# Editing an antibody Fv against a DUF4258 domain-containing protein

The surface that the binder covers on this DUF4258 domain-containing protein is built mostly from loops, with a little helix and strand, and it mixes charged side chains with aromatic and aliphatic ones.

Target sequence: MEINEIRQAFTEKRFRYTKHSLEQRINRHISSEEIEQAILNGEIIEDYPSDKYGPSCLVYGKTKEDRSLHIQVAFFPIISIVTVYEPNADRWINNKIRR

Starting Fv sequence: VH: QVQLVQSGAEVKKPGSSVKVSCKASGGIFSRNFISWVRQAPGQGLEYLGYIYPKDGGTNYNEKFKGRVTITADKSTSTAYMELSSLRSEDTAVYYCARQGPIYRKGPDENFVWGQGTMVTVSS VL: DVVMTQSPLSLPVTLGQPASISCRSSQSDEYDSGESLLNWFQQRPGQSPRRLIYKVSNRASGVPDRFSGSGSGTDFTLKISRVEAEDVGVYYCMQSEDPLGTFGQGTKLEIK

Modelled complex:
């Protein structure tokens, strides 16, 4: 799984949200624009090849307003946003490394 | 054009294992999912699991968890499905299929099936 | 677990007449998109399956336009506008909303 494939899918609007991630986005006040910004400028920081949602990864990126986001992206059978949240410094070093 | 060629038919005894191969030609092997599906005589299709050869990620149908192992060898463009502790109800045709993500374009986007491998489990 | 239920399981049809096969999912939409990831496969006697329809209504390459798919939510339909002799076989729906796909039981189409 490569970040450029994920970015291309988002640029082409060929992705979707799971019900769970849609609810998380709403409850955490994260717009679809912010998620796209974070993906386009982000990097893969963890890989989950055998996740229950299939092959997936965790993307770290920032919005134009400097908001840091973690976005879990599964890519089979279609690019899907599985989880989205702001990383907590209690659990993450520099938003990239699990404590 | 993408083709999937499977290994030949097998006759096995209960309690043994079988390993079926699936060689892909055409397209980019590492960028496509290889799925395994079986069909018992006169029955419908049943999904076993898949592998994503690029990173080795797998997912298995819960019914077969612990008995099925799916692997891939990128250097030979070949996927393998091994089913252990065979029972008579495992008698089936085993298919591999290449299943590309819908978001990709080009000749390797299709759901393409191998010719099938008959596995017979009998005493 | 998702269960895909097809009806009818056996479908005798006169040549040149239409045929319709239903597929129902036990679970509703898990995603925000309006379009489900539902496939239809055809398996002719003695052959491997081939995909006819993906994403509910899109015909796969090389599939004649007499095949069409429709539906939404939990209810989907495959239609053949005019059945030909080569259409004999078993038809399966398969949802791929989960990482693992789930097949329906199959509908055997026969010429009567």
């Amino acid at each position: 799984m490569e970040i450029n494939e994920i970015r291309q899918a988002f640029t082409e609007k060929r992705f979707r949200y799971t019900k769970h991630s849609l609810e998380q986005r709403i409850n955490r006040h994260i717009s679809s624009e912010e998620i796209e910004q974070a993906i386009l400028n982000g990097e893969i920081i963890e890989d989950y090849p055998s996740d229950k949602y299939g092959p997936s990864c965790l993307v770290y990126g920032k919005t134009k307003e400097d908001r840091s986001l973690h976005i879990q992206v599964a890519f089979f059978p279609i690019i899907s946003i599985v989880t989205v949240y702001e990383p907590n410094a209690d659990r993450w070093i520099n938003n990239k490394i699990r404590r | 054009q993408v083709q999937l060629v499977q290994s030949g038919a097998e006759v096995k005894k209960p309690g043994s294992s079988v390993k079926v191969s699936c060689k892909a030609s055409g397209g980019i092997f590492s960028r496509n999912f290889i799925s395994w599906v079986r069909q018992a005589p006169g029955q419908g299709l049943e999904y076993l699991g898949y592998i994503y050869p690029k990173d080795g990620g797998t997912n298995y149908n819960e019914k077969f968890k612990g008995r099925v192992t799916i692997t891939a060898d990128k250097s030979t463009s070949t996927a393998y499905m091994e089913l252990s502790s065979l029972r008579s109800e495992d008698t089936a045709v085993y298919y591999c299929a290449r299943q590309g993500p819908i978001y990709r374009k080009g000749p390797d986007e299709n759901f393409v099936w191998g010719q099938g491998t008959m596995v017979t489990v009998s005493s | 677990d998702v269960v895909m239920t097809q009806s009818p399981l056996s479908l005798p049809v006169t040549l040149g007449q239409p045929a319709s096969i239903s597929c129902r999912s036990s679970q509703s939409d898990e995603y925000d998109s309006g379009e489900s990831l539902l496939n239809w496969f055809q398996q002719r006697p003695g052959q491997s399956p081939r995909r006819l329809i993906y994403k509910v209504s899109n015909r796969a390459s090389g599939v004649p336009d007499r095949f069409s798919g429709s539906g939404s939510g939990t209810d989907f339909t495959l239609k053949i506008s005019r059945v030909e002799a080569e259409d004999v076989g078993v038809y399966y729906c398969m949802q791929s909303e989960d990482p693992l796909g789930t097949f329906g039981q199959g509908t055997k189409l026969e010429i009567k």

HC and LC mark the binder's heavy and light chains, and numbering runs sequentially along each chain instead of following an antibody scheme. All structures and all effects of edits come from computational prediction, and none is measured. Each design is compared with the parent sequence, the best one so far.

## Design 1

The edits are D to G at HC position 108 in CDR-H3, and E to I at LC position 30 and L to F at LC position 37, both in CDR-L1. The starting Fv has no reliable placement on the target, so the old contacts are unknown.

The modelled interaction gets weaker. The variant cannot be placed reliably either, leaving no structural explanation.

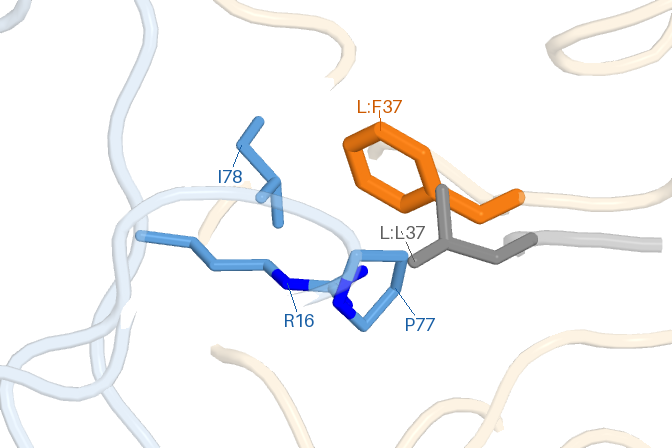
L to F at LC position 37 is shown near target R16, P77 and I78, with the old side chain gray, the new one orange and target residues blue. Throughout, dashed lines are the polar contacts of just the one model drawn; the text goes by what most predictions agree on, which may be fewer bonds.

## Design 2

Y to Q at HC position 103 in CDR-H3 comes with S to D at LC position 33 in CDR-L1. Again, the old contacts cannot be assigned.

The result is a weaker modelled interaction, and the starting Fv remains the parent sequence. The pose is still too uncertain to suggest why.

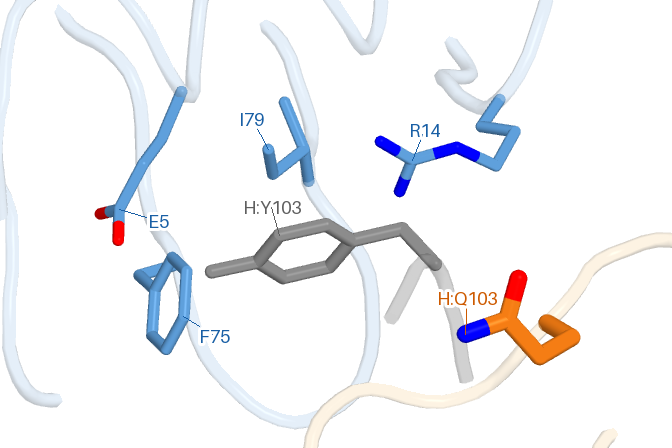
Y to Q at HC position 103, with target E5, R14, F75 and I79.

## Design 3

The LC receives D to S at position 29, E to I at position 30 and, in CDR-L3, P to V at position 99. None of the old residues has a dependable partner.

The modelled interaction gets much stronger, and this becomes the parent sequence. A defined pose emerges: the backbones of LC S29 and I30 hydrogen-bond with target K19, and LC V99 rests against target Y53 and G54. Shedding acidic side chains may help CDR-L1 settle, but no edit can be credited alone.

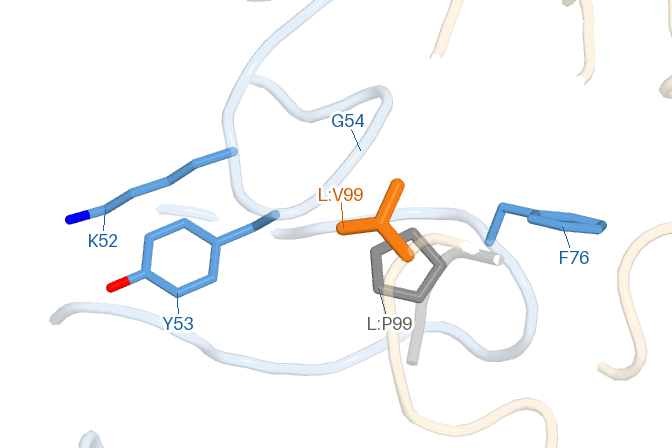
P to V at LC position 99, with target K52, Y53, G54 and F76.

## Design 4

The edits are K to I at HC position 54 in CDR-H2, Y to M at HC position 103 and E to M at LC position 35. HC K54 and LC E35 form salt bridges with target E2 and R16, respectively. HC Y103 lies against target M1 and I79, with a backbone hydrogen bond to R14.

The modelled interaction gets much weaker, and the pose becomes uncertain. Hydrophobic replacements cannot keep either salt bridge, a plausible cause alongside the lost aromatic ring.

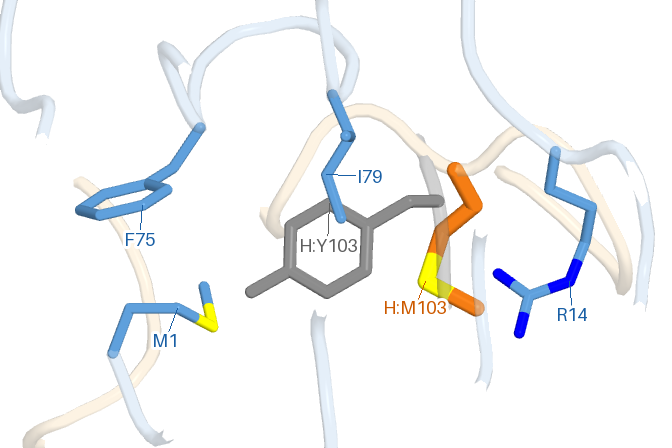
Y to M at HC position 103, overlaid on the parent pose, with target M1, R14, F75 and I79.

## Design 5

L to F at LC position 37 accompanies V to P at LC position 99. LC L37 sits against target P77 and I78, and LC V99 against target Y53 and G54.

Together they strengthen the modelled interaction, and both carry forward. The new residues keep the same partners. Elsewhere, HC Y52 reaches target P55, HC N59 hydrogen-bonds to the target D51 backbone and LC Y31 meets target P77, while HC Y50 leaves target F76. The phenyl ring may cover the nonpolar loop better, and proline may stiffen CDR-L3.

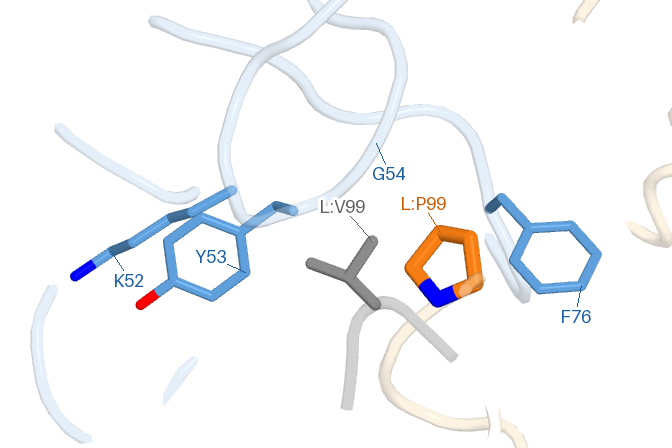
V to P at LC position 99, with target K52, Y53, G54 and F76.

## Design 6

The LC takes S to T at position 33 and F to L at position 37. LC S33 only grazes target R16, while LC F37 covers target P77 and I78.

The modelled interaction weakens. LC T33 gains a hydrogen bond and closer contact with target R16, and LC L37 keeps its partners, but LC Y31 loses target P77. That contact appears with phenylalanine in design 5, so LC F37 may help position the tyrosine.

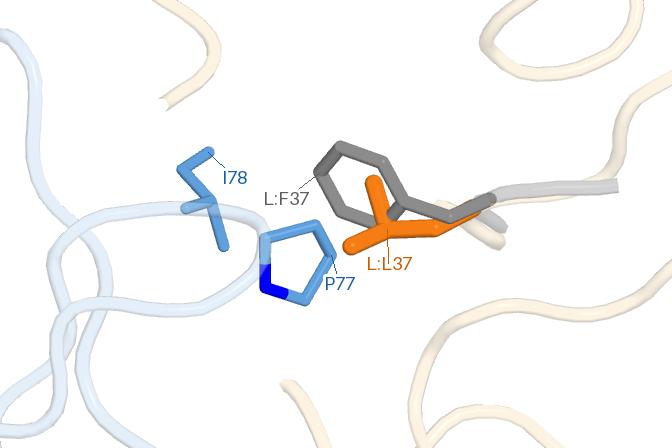
F to L at LC position 37, with target P77 and I78.

## Design 7

The HC edits are R to A at position 31 in CDR-H1, I to R at position 102 and R to K at position 104. HC R31 forms a salt bridge with target E5, HC I102 contacts target P77, and HC R104 brushes target R14.

A much weaker modelled interaction follows, with no trustworthy pose. Removing a salt bridge and putting a charge beside a nonpolar loop are both likely costs.

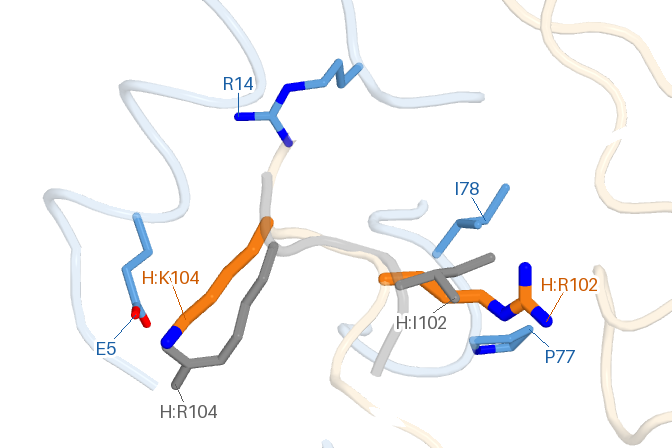
I to R at HC position 102 and R to K at HC position 104, with target E5, R14, P77 and I78.

## Design 8

R to Q at HC position 104 is paired with Y to W at LC position 31. HC R104 skims target R14, and LC Y31 nestles among target R16, T18, P77 and I78.

The modelled interaction gets weaker. HC Q104 has no lasting contact, LC W31 trades target R16 for S80, and LC P99 loses target Y53. The larger ring may shift how the LC sits.

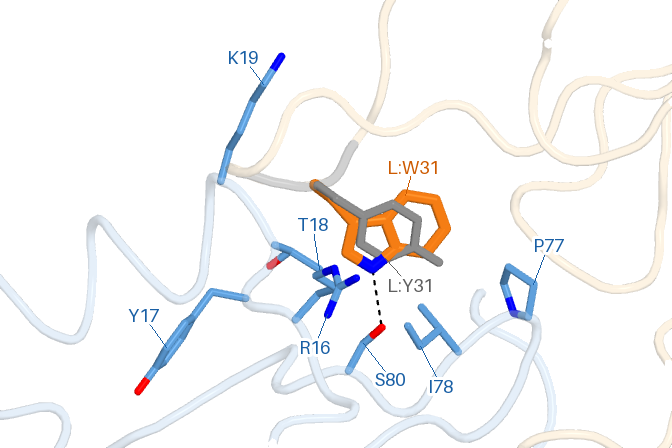
Y to W at LC position 31, with target R16, T18, P77, I78 and S80.

## Design 9

CDR-L1 receives S to G at LC position 29 and S to R at LC position 33. The LC S29 backbone bonds to target K19, and LC S33 lightly touches target R16.

Here the modelled interaction becomes much weaker. LC R33 reaches the backbone of target K13 and F15, and other contacts appear, but LC positions 29 and 30 lose their hydrogen bonds with target K19. HC T58 and N59 also lose theirs with target S50 and D51. The Fv seems to shift, giving up more than it gains.

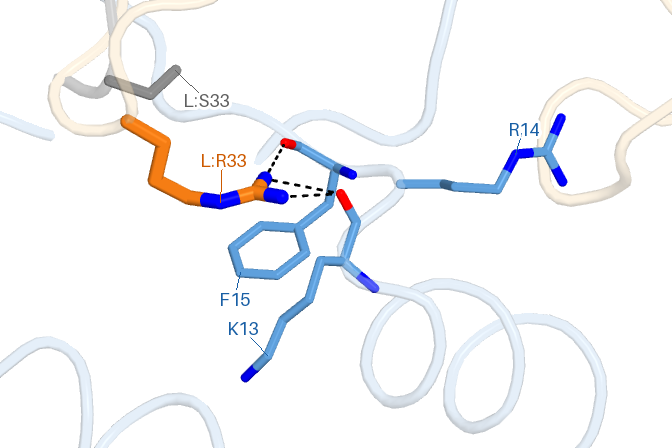
S to R at LC position 33, with the parent binder overlaid on the new pose beside target K13, R14 and F15.

## Design 10

The edits are N to P at HC position 59, I to W at HC position 102 and Y to G at LC position 31. HC N59 bonds to the target D51 backbone, HC I102 meets target P77, and LC Y31 spans target R16, T18, P77 and I78.

The modelled interaction weakens greatly, and the placement is no longer reliable. Each edit could contribute: proline lacks the hydrogen-bonding side chain, tryptophan adds bulk, and glycine leaves the tyrosine's space empty.

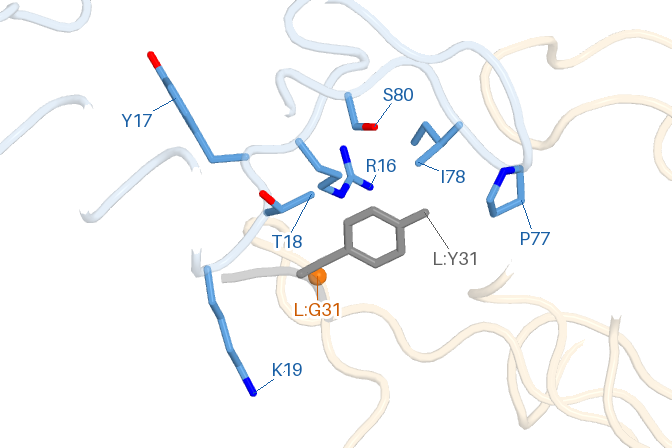
Y to G at LC position 31, overlaid on the parent pose, with target R16, T18, P77 and I78.

## Design 11

R to I at HC position 104 comes with I to P at LC position 30. HC R104 has marginal contact with target R14, and LC I30 shares a backbone hydrogen bond with target K19.

The modelled interaction gets much weaker. LC P30 keeps that bond, and HC I104 grazes target I78. Contacts form elsewhere with target R14, R16 and Y17, but HC D55, HC N59 and LC Y31 lose target P49, D51 and P77, respectively. This suggests a tilt that pulls CDR-H2 away.

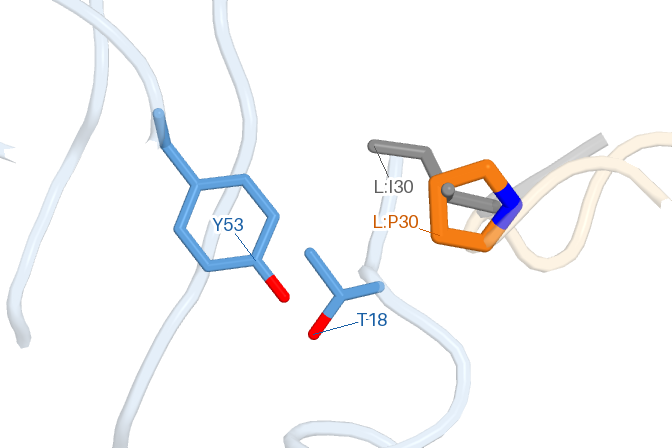
I to P at LC position 30, with target T18 and Y53.

## Design 12

The edits are K to E at HC position 105, S to N at LC position 96 and L to I at LC position 100. HC K105 brushes target E12 and R14, LC S96 brushes target F76 and P77, and LC L100 has no persistent partner.

The modelled interaction comes out weaker. HC E105 lies against target R14, and contacts at the edited LC positions are unchanged, so the contacts do not explain the loss.

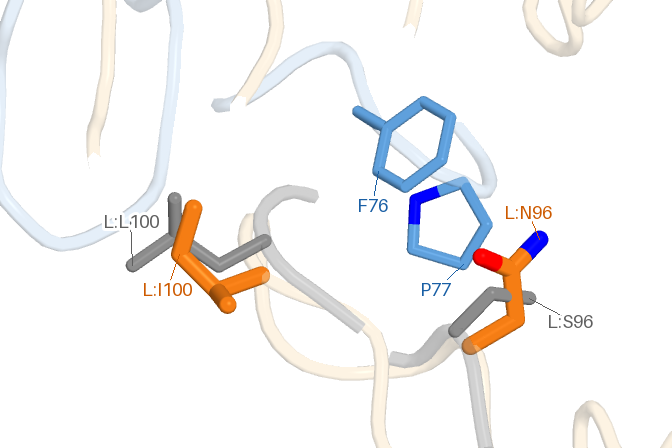
S to N at LC position 96 and L to I at LC position 100, with target F76 and P77.

## Design 13

I to E at HC position 102 joins P to V at LC position 99. HC I102 contacts target P77, and LC P99 contacts target Y53 and G54.

These edits weaken the modelled interaction. HC E102 makes a backbone hydrogen bond with target P77 and touches I78, but LC V99 keeps only target Y53, and HC N59 loses target D51. A carboxylate is probably costly to strip of water beside this nonpolar loop.

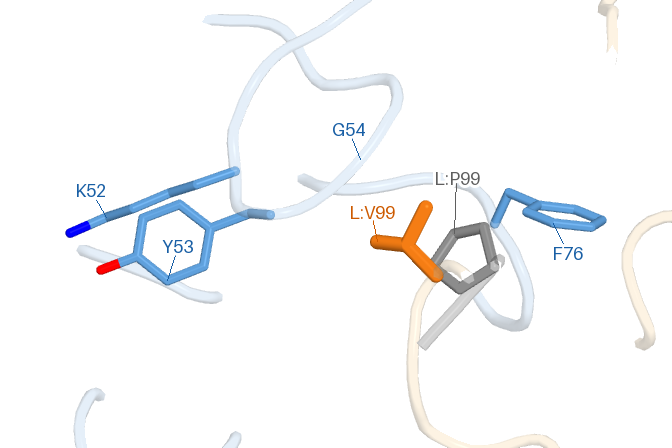
P to V at LC position 99, with target K52, Y53, G54 and F76.

## Design 14

The edits are D to F at HC position 55, Y to F at HC position 103 and E to Q at LC position 35. HC D55 touches target P49, HC Y103 touches target M1 and bonds through its backbone to R14, and LC E35 pairs with target R16.

The modelled interaction is about unchanged, and the parent sequence stays. HC F55 moves to target M1, and HC F103 contacts target M1, E5, F75 and I79. LC Q35 loses the salt bridge, while LC S33 gains a hydrogen bond to target R16. Gains and losses may roughly cancel.

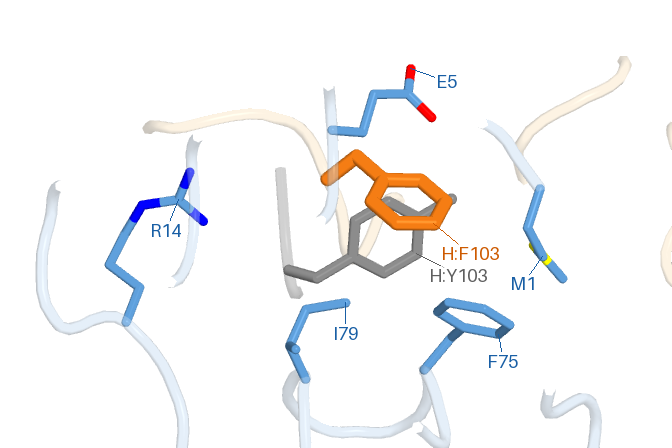
Y to F at HC position 103, with target M1, E5, R14, F75 and I79.

## Design 15

This design combines R to L at HC position 104, K to E at HC position 105 and P to V at LC position 99. Both HC residues skim target R14, with HC K105 also near target E12. LC P99 rests on target Y53 and G54.

The modelled interaction gets much weaker, and no dependable pose remains. Such faint HC contacts hardly explain this, though the charge or shape of CDR-H3 may matter.

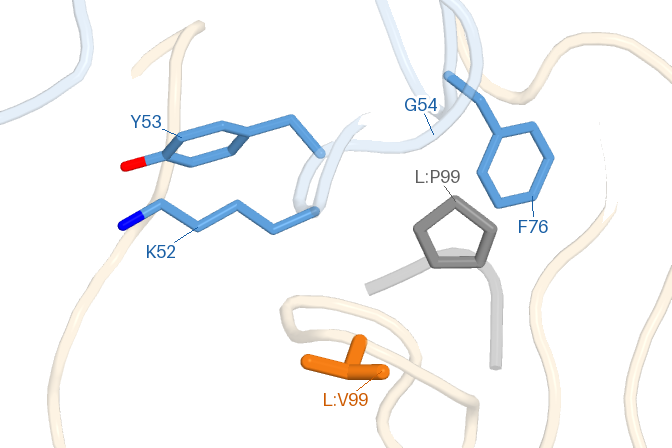
P to V at LC position 99, overlaid on the parent pose, with target K52, Y53, G54 and F76.

## Design 16

The edits are T to N at HC position 58, K to S at HC position 105 and S to Y at LC position 33. The HC T58 backbone bonds to target S50. HC K105 lightly touches target E12 and R14, as LC S33 does target R16.

The outcome is a much weaker modelled interaction. HC N58 only grazes target P49 and S50, HC S105 grazes target R14, and LC Y33 finds no stable partner. LC Y31 also loses target I78. The missing backbone bond and disturbed CDR-L1 packing are plausible causes.

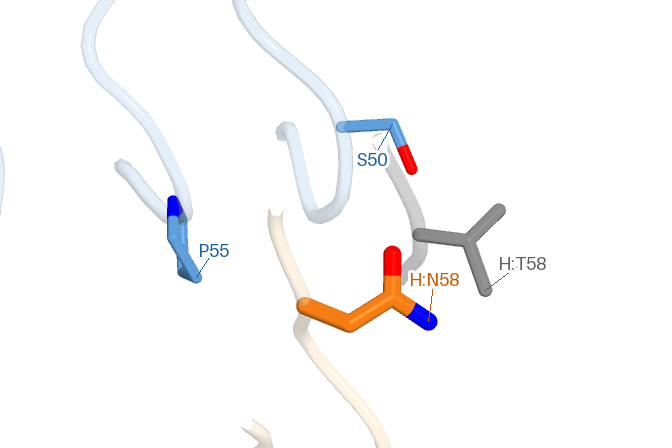
T to N at HC position 58, with target S50 and P55.

## Design 17

D to G at HC position 108 is paired with D to H at LC position 98 in CDR-L3. Neither aspartate has a consistent target contact.

The modelled interaction gets stronger, and both edits enter the parent sequence. LC H98 hydrogen-bonds to the target K52 backbone and lies against K52 and Y53, while LC Y31 gains target S80. The histidine offers the most direct explanation, although HC G108, which still has no lasting contact, could help through loop flexibility or charge.

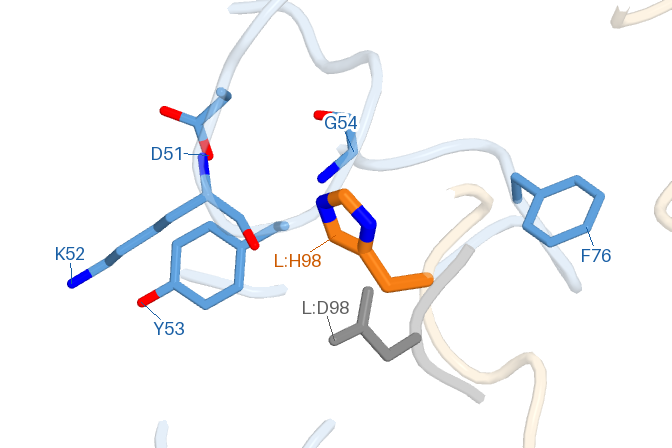
D to H at LC position 98, with target D51, K52, Y53, G54 and F76.

## Design 18

The edits are T to S at HC position 58, I to A at LC position 30 and H to Y at LC position 98. HC T58 and LC I30 make backbone bonds with target S50 and K19, respectively, and LC H98 engages target K52 and Y53.

The modelled interaction gets weaker. Both of those backbone bonds survive, and HC N59 gains a bond to the target S50 backbone. LC Y98 keeps target Y53 but loses K52, suggesting that an aromatic ring alone does not replace histidine's hydrogen bond.

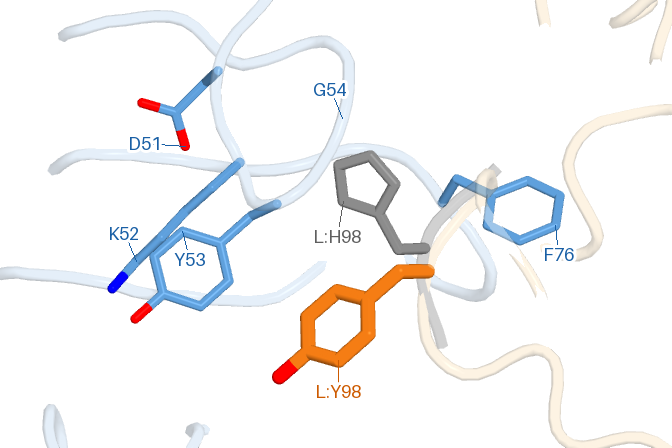
H to Y at LC position 98, with target D51, K52, Y53, G54 and F76.

## The resulting Fv

Design 17 is the best overall, with a much stronger modelled interaction than the start. It carries D to G at HC position 108 and, in the LC, D to S at position 29, E to I at position 30, L to F at position 37 and D to H at position 98.

Final sequence: VH: QVQLVQSGAEVKKPGSSVKVSCKASGGIFSRNFISWVRQAPGQGLEYLGYIYPKDGGTNYNEKFKGRVTITADKSTSTAYMELSSLRSEDTAVYYCARQGPIYRKGPGENFVWGQGTMVTVSS VL: DVVMTQSPLSLPVTLGQPASISCRSSQSSIYDSGESFLNWFQQRPGQSPRRLIYKVSNRASGVPDRFSGSGSGTDFTLKISRVEAEDVGVYYCMQSEHPLGTFGQGTKLEIK

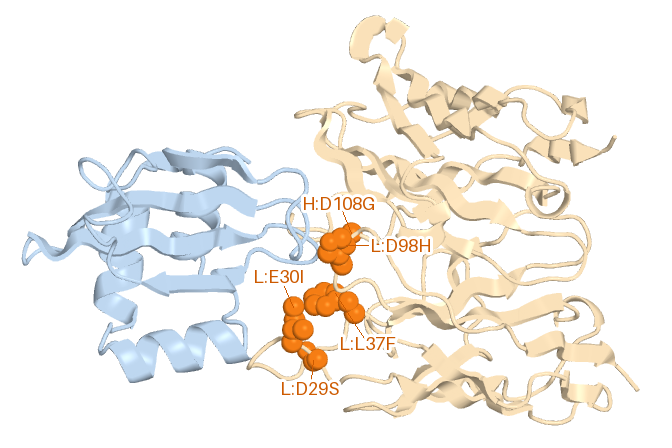
The whole final complex, with the target pale blue, the binder pale orange and side chains that differ from the start as orange spheres.

## What this target wants from a binder

The predictions favor nonpolar and aromatic cover over the target loop from F75 to I79, supplied by HC F33, I102 and Y103 and by LC Y31, F37 and P99. Around it they favor complementary charges: HC R31 and K54 opposite target E5 and E2, and LC E35 opposite target R16, although design 14 suggests that the last pairing can be compensated.

They also favor loops that preserve backbone hydrogen bonds, from LC S29 and I30 to target K19, LC D32 to target Y17 and HC T58 to target S50. At LC position 98, histidine offers both packing and a hydrogen bond at target K52.

Because edits come in groups, these preferences remain inferences. The predictions argue against charge at HC position 102, bulky side chains at LC position 33, a much smaller or larger residue at LC position 31, and nonpolar replacements for the salt-bridging residues. Every design that alters HC R104 or K105 also has a weaker modelled interaction, so a faint contact does not mean that a position is free to change.